The starting design is an 82-residue minibinder that lays two helices against a glutaredoxin domain-containing protein from Mycobacteriales. Every structure and outcome here is a computer model's view of the interface, not a laboratory measurement.

Target sequence: MTITLYTQPGCGGCIFAAKDLRRTGVPFTERNVRADEAAAETVQRLYQEHRDPGVVPETPVIVIDGQVFFGAVELHAYLRELGRESAA

Starting design: SNNMALLIFLDAKRTMLAFVRQNPGVSRRQVRNMHLYVHLPKEDAVEDARARGDRRTARFAKREYRRFLRELRRLKRKLFDN

Co-folded model of the target and the binder:
């Protein structure tokens, strides 16, 4: 399982997403788009490939085994559903 | 634990308030979005409590969310309306 979290400084959603990921116990890689030009380019590309034209790229973006989550809310909903399925 | 969703909500509340308090350069947009990062875990906590018949926990989560909104409003006034 490979998890990458794309962040930037001052991003409240990034803090929330990081906490959600840490609760899973699964290691993840954090890439700061302000410090890592390749990470910034990846976020732009993911938006271009997956979102409607004109949507402004934002952090966080989370990639889990090739599945892309745009924002902390999408990630939280996914992890919530996964946890409910596992508890059943 | 059977109250995992409640613990996640309480942590989200604490985390978001700390973020606002520790970042005086925070934007109006960032603060406006804070309720989403706490509201969603609150809904999870209420939903889980209701599913197990725990009305006390559901009411507690709702009360704590109202307290969060009051505190967030107070911080917004201090940051933007002074």
């Amino acid at each position: 399982m490979t998890i990458t979290l794309y962040t930037q400084p001052g991003c409240g959603g990034c803090i929330f997403a990081a906490k959600d990921l840490r609760r899973t116990g699964v290691p993840f890689t954090e890439r700061n788009v302000r410090a890592d030009e390749a990470a910034a380019e990846t976020v732009q590309r993911l938006y271009q490939e997956h979102r409607d034209p004109g949507v402004v790229p934002e952090t966080p973006v989370i990639v889990i085994d090739g599945q892309v989550f745009f924002g902390a809310v999408e990630l939280h909903a996914y992890l919530r559903e996964l946890g409910r399925e596992s508890a059943a | 634990s059977n109250n995992m969703a409640l613990l996640i909500f309480l942590d989200a509340k604490r985390t978001m308030l700390a973020f606002v308090r520790q970042n005086p350069g925070v934007s109006r947009r960032q603060v406006r979005n804070m309720h989403l990062y706490v509201h969603l875990p609150k809904e999870d906590a209420v939903e889980d409590a209701r599913a197990r018949g725990d009305r006390r926990t559901a009411r507690f989560a709702k009360r704590e969310y109202r307290r969060f909104l009051r505190e967030l409003r107070r911080l917004k006034r201090k940051l933007f309306d002074n």

On the binder's first helix, I8 rests against target R23, D11 forms salt bridges with target K19 and R23, and T15 lies against target K19. Binder F19 covers target G10, G12 and I15, where a loop runs into a helix.

On the second helix, Q30 hydrogen-bonds to the backbone of target G10, while M34, Y37, L40 and P41 spread over a patch made of target G12, G13, F16 and V73. Farther along, the binder's acidic D44, E47 and D48 face target H76, R80 and R84. Each step edits the current lead, the best design so far, and is judged against it.

Is there any binding penalty from D11S?

Prediction: Yes, a large one. On the first helix, D11 pairs its negative charge with target K19 and R23. Serine, shorter and neutral, manages only a hydrogen bond to that lysine. The likely lesson is that this basic patch needs an opposite charge, and polarity alone is a poor substitute.

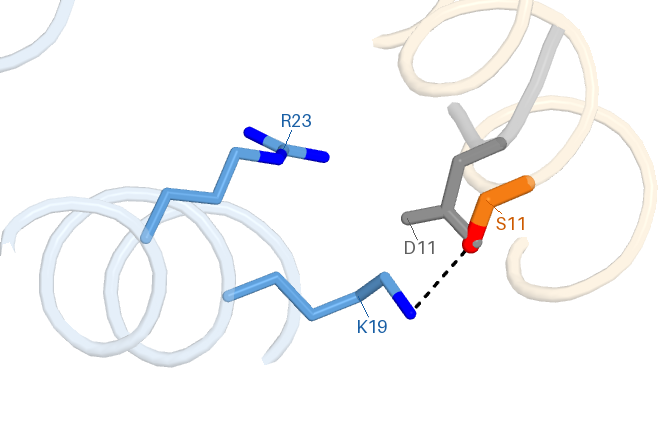
D11S beside target K19 and R23, with the old side chain in gray, the new one in orange and target residues in blue. In every panel, a dashed line is a polar contact in that particular model; the text counts only contacts that most of the models share.

Is binding to the target worse or better with D44T?

Prediction: Worse. D44, on the second helix, hydrogen-bonds to target H76 and forms a salt bridge with target R80. Threonine still lies against the arginine and hydrogen-bonds to it, but this apparently cannot make up for losing the charge pair and the link to the histidine.

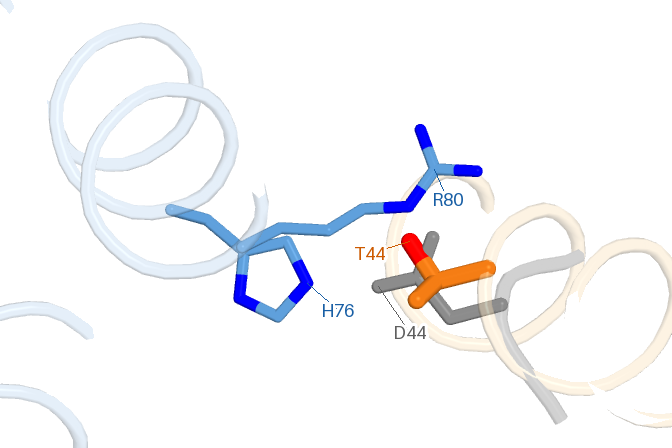
D44T with target H76 and R80.

What does T15N do to complex formation with the target?

Prediction: Complex formation is strongly disfavoured. Binder T15 sits against target K19, and with asparagine there the model cannot place the binder reliably. A more polar side chain may suit the lysine's hydrocarbon stem poorly, but there are no dependable new contacts to confirm that.

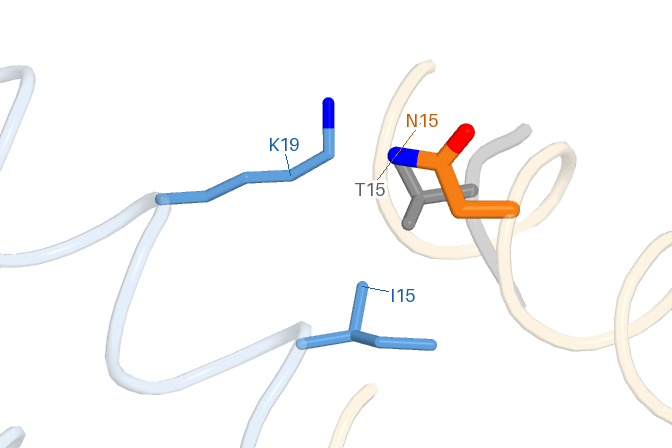
T15N with target I15 and K19.

Does F19K carry a binding penalty?

Prediction: Yes, a heavy one. The ring of binder F19 covers target G10, G12 and I15, where the glycines leave backbone exposed to a flat partner. The lysine variant has no trustworthy bound arrangement, plausibly because a flexible, charged chain is a poor match for that surface.

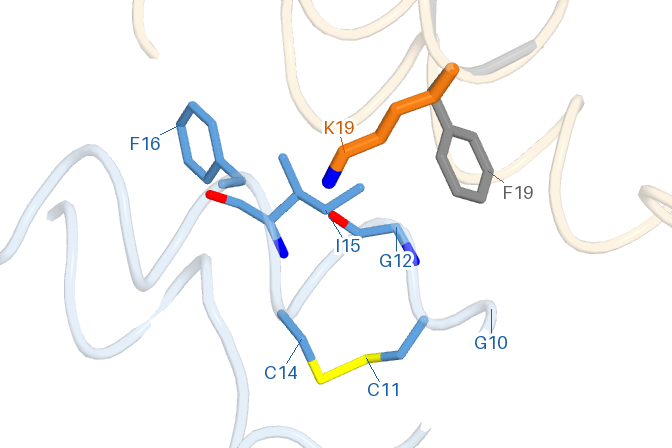
F19K laid onto the earlier design's pose, with target G10, C11, G12, C14, I15 and F16.

Is binding worse or better with M34N?

Prediction: Worse. M34 reaches from the second helix to lie on target G12, which the shorter, polar asparagine only grazes. The salt bridge from binder E47 to target R84 also disappears, suggesting that poorer packing here is felt farther along the helix.

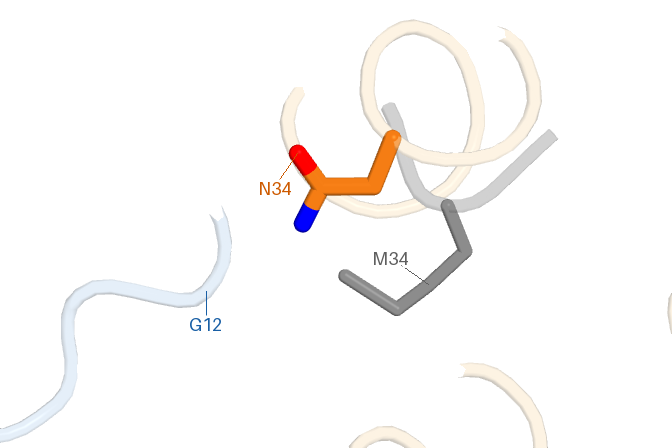
M34N with target G12.

How does T15E affect complex formation?

Prediction: It is strongly disfavoured. Glutamate keeps threonine's packing against target K19 and even adds a salt bridge to it, so the contacts do not explain the result. Perhaps the site has little room for a longer side chain. A new charge pair is no guarantee of a better design.

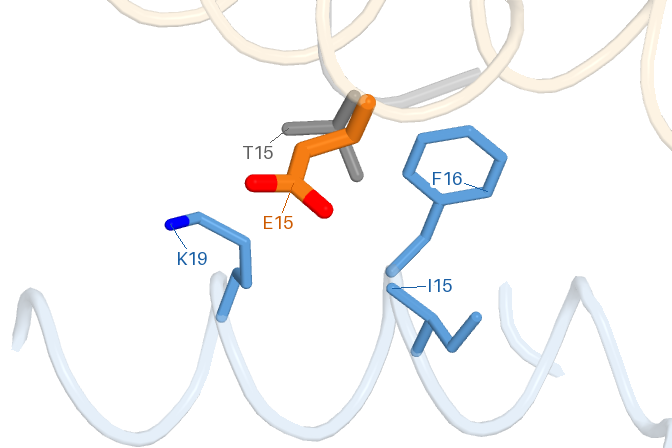
T15E with target I15, F16 and K19.

Any binding penalty from F19V?

Prediction: Yes, there is a penalty. Valine is nonpolar, but it only brushes target I15 and gives up the ring's contact with target G10 and G12. This first-helix position seems to need breadth and reach as well as hydrophobic character.

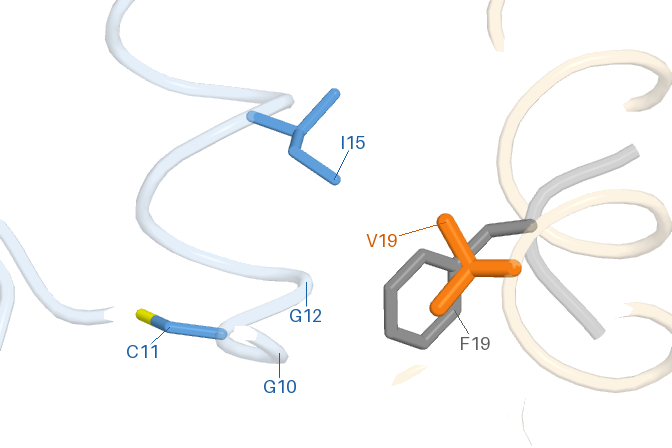
F19V with target G10, C11, G12 and I15.

Does E47L make binding worse or better?

Prediction: Worse. E47, on the second helix, forms salt bridges with target R80 and R84. Leucine has no charge to offer either arginine and hardly reaches R80, so the lost electrostatic pairing is the probable cost.

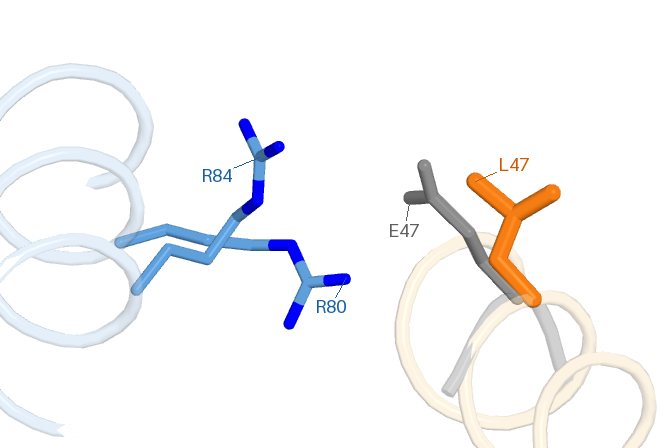
E47L with target R80 and R84.

What should we expect of complex formation with T15I?

Prediction: It is strongly disfavoured. Isoleucine lies against target K19 just as threonine does, so the contacts leave the drop unexplained. Both side chains branch close to the backbone, but isoleucine is larger and lacks the hydroxyl, and either difference could matter. The starting design is still the current lead.

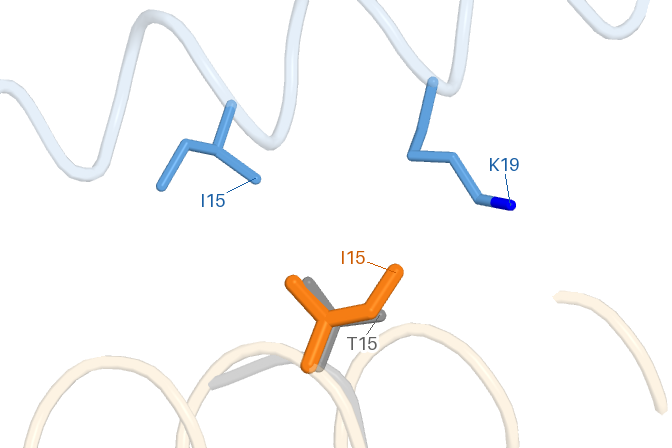
Binder edit T15I with the target's own I15 and K19.

Is there a binding cost to L36A?

Prediction: None; it's a bonus. L36, on the second helix, has no consistent contact with the target, and alanine only skims target V73. So faint a touch hardly explains the gain, though a small, helix-friendly residue may let its neighbours settle more comfortably. L36A is carried forward in the current lead.

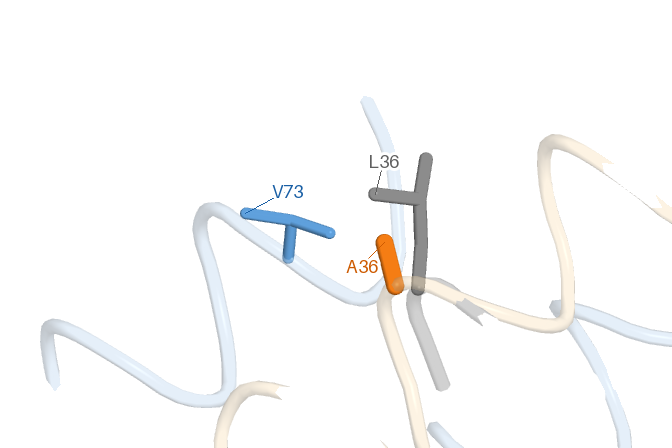
L36A with target V73.

Is binding to the target worse or better with V20L?

Prediction: Much better. Neither valine nor leucine at this first-helix position keeps up a contact with the target, and the changes appear on the second helix. Binder N33 gains a hydrogen bond to target E58. Binder Y37 leaves target G13 and V73, both of which it touches in the L36A design, to lie against target D20 and hydrogen-bond with it. Leucine may alter how the binder's helices fit together, and so how they meet the target. The current lead becomes V20L/L36A.

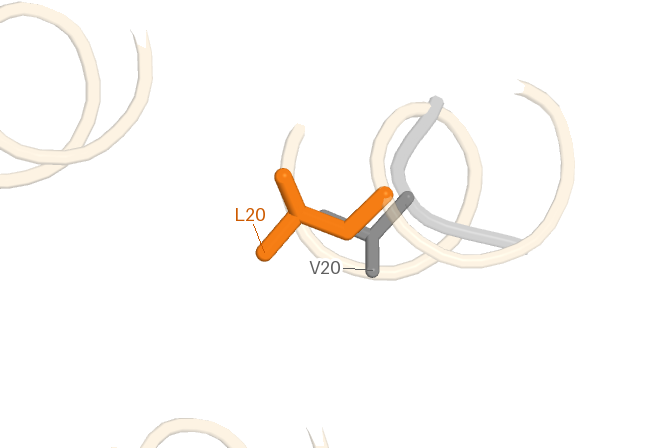
V20L, with no target residue near enough to be drawn.

What does Y37L do to complex formation?

Prediction: It leaves it essentially unaffected. In the current lead, binder Y37 nestles among target F16, D20, A72 and H76 and hydrogen-bonds to target D20 and R23. Leucine loses the links to D20 and R23, keeps the rest and adds target V73. Elsewhere, binder A12 and V38 come away from target F16, and binder N33 loses its bond to target E58. Nonpolar packing at position 37 seems enough to offset these losses, but with no gain, tyrosine stays.

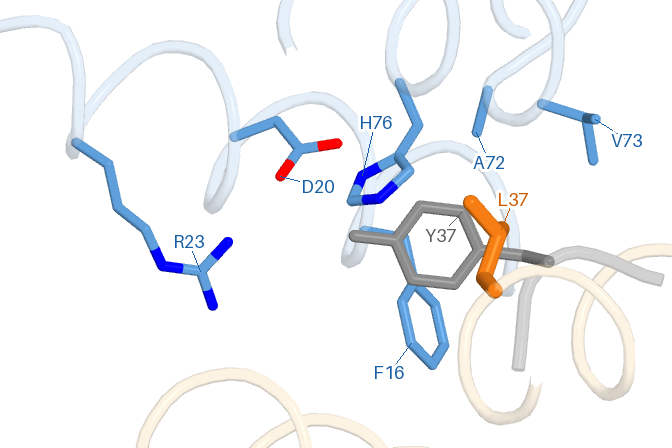
Y37L with target F16, D20, R23, A72, V73 and H76.

Any binding penalty from F19T?

Prediction: Yes, a large one. Small, polar threonine makes only glancing contact with target I15, where phenylalanine also spans target G10 and G12. Binder Q30 loses its hydrogen bond to the target G10 backbone, while binder Y37 and V38 lose their packing against target D20 and F16, respectively. The ring may therefore help to seat both helices.

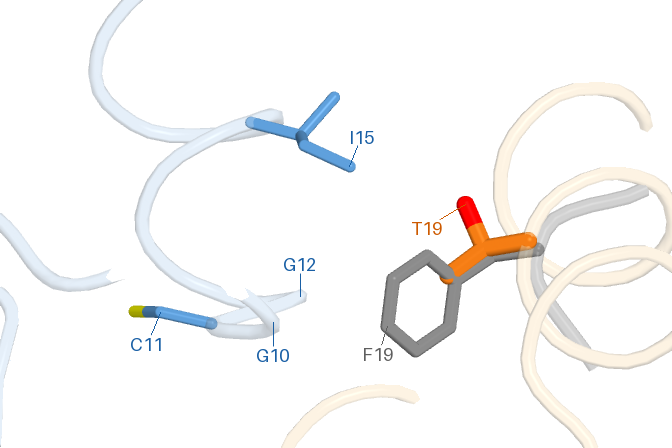
F19T with target G10, C11, G12 and I15.

Is binding worse or better with T15Y?

Prediction: Much worse. In the current lead, binder T15 is tucked against target F16 and K19. With tyrosine, the model finds no convincing way to seat the binder. A bulky ring in a confined site is a reasonable guess at the cause.

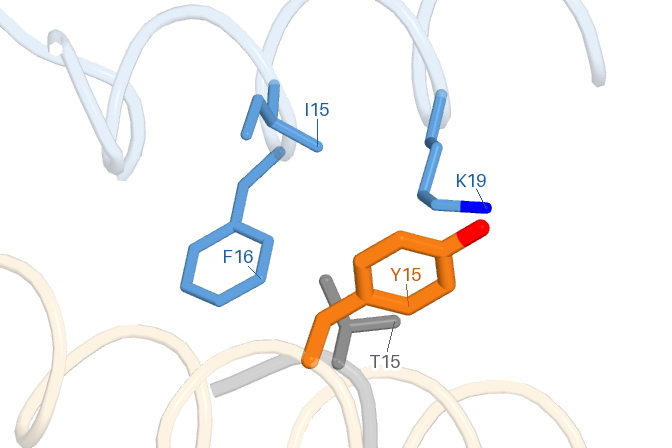
T15Y with target I15, F16 and K19.

How does complex formation respond to P41T?

Prediction: It is favoured. In the current lead, binder P41 rests against target H76. Threonine keeps that contact, and binder Y37 regains its packing against target V73. Proline cannot donate the backbone hydrogen bond that a helix normally uses, so replacing it may relax the second helix into a better fit. The current lead becomes V20L/L36A/P41T.

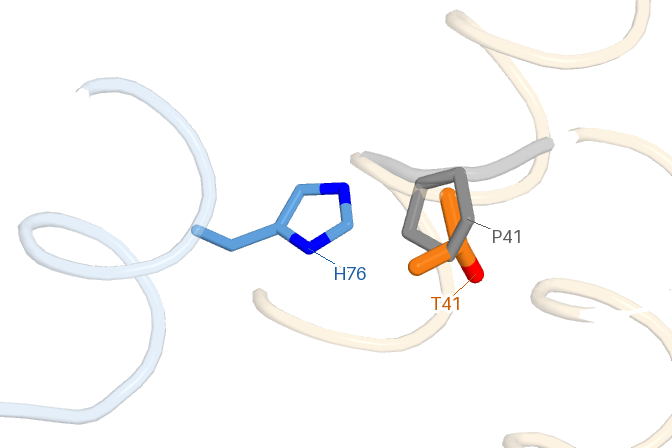
P41T with target H76.

Does E47Q bring a binding penalty?

Prediction: None to speak of, and no bonus either. Glutamine trades glutamate's salt bridges with target R80 and R84 for a hydrogen bond to R80. Set beside E47L, which is made in an earlier lead, this suggests that a polar partner for the arginine matters more here than a full charge. The current lead keeps E47.

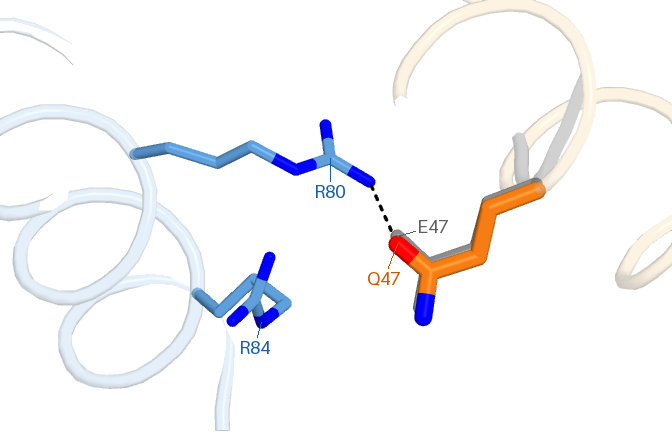
E47Q with target R80 and R84.

Does D48N leave binding worse or better?

Prediction: Neither; it is about the same. Binder D48 forms a salt bridge with target R80, whereas asparagine holds no lasting contact. Binder E47 also loses its bridge to that arginine, and binder L40 slips off target V73. The contacts do not show why this costs so little, although salt bridges exposed to water often contribute only modestly. The edit is not kept.

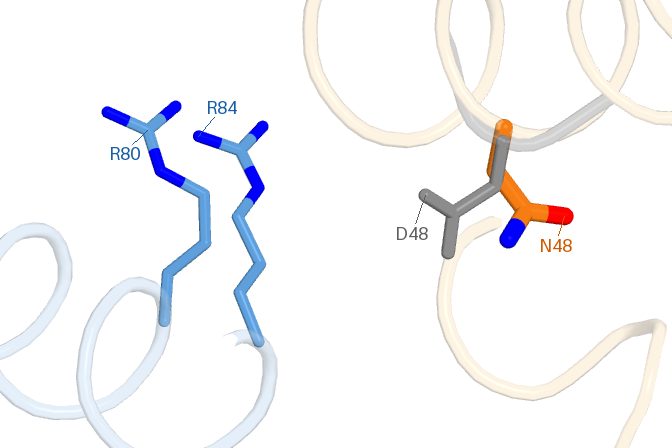
D48N with target R80 and R84.

What is the effect of A5P on complex formation?

Prediction: It is left much as it is. A5, early in the first helix, is only just within reach of target R80. Proline makes no regular contact, and the salt bridge from binder D48 to target R80 is lost. Proline is often tolerated near the start of a helix, which may be why it matters little here. Alanine stays.

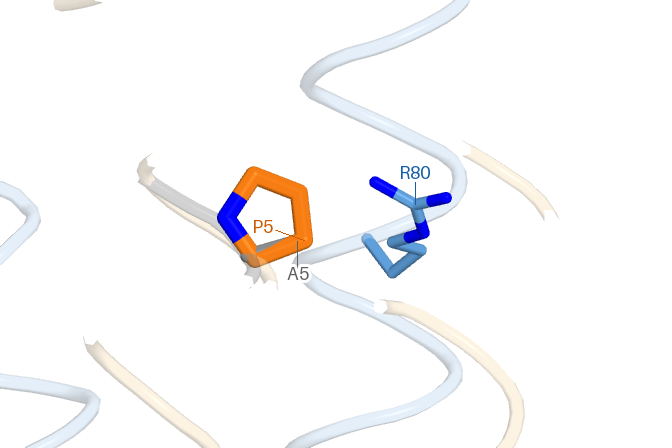
A5P with target R80.

The best design overall is V20L/L36A/P41T, which is predicted to bind far better than the starting design and has a confidently modelled interface.

Final sequence: SNNMALLIFLDAKRTMLAFLRQNPGVSRRQVRNMHAYVHLTKEDAVEDARARGDRRTARFAKREYRRFLRELRRLKRKLFDN

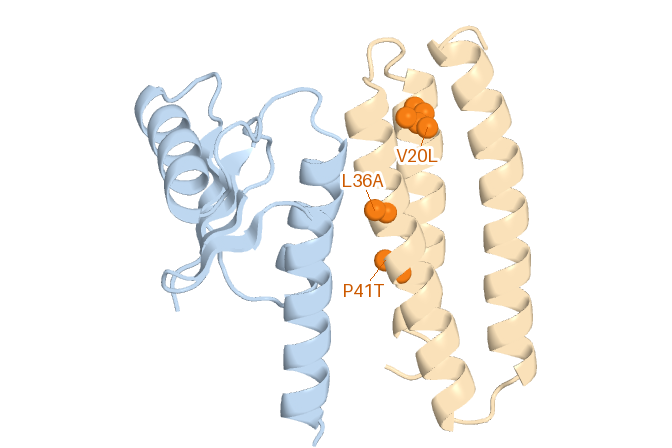
The whole final complex, with the target in pale blue, the binder in pale orange and the side chains changed by V20L/L36A/P41T as orange spheres.

So what does this target want from a binder? On the first helix, the predictions favour an acid at position 11 facing target K19 and R23, threonine at 15 against target F16 and K19, and a broad aromatic ring at 19 over target G10, G12 and I15. They argue against serine at 11, against asparagine, glutamate, isoleucine or tyrosine at 15, and against lysine, valine or threonine at 19.

On the second helix, they favour a long nonpolar side chain at 34 over target G12, and aspartate at 44 beside target H76 and R80, with asparagine at 34 and threonine at 44 best avoided. Position 37 can meet the patch around target F16 with either tyrosine or leucine. Position 47 does better with a polar partner for target R80 than with leucine, while the charge at either 47 or 48 appears dispensable when removed singly.

The predictions also favour leucine at binder position 20, alanine at 36 and threonine in place of proline at 41. These residues add little direct contact themselves, and their likely value lies in how they present the side chains that carry the interface.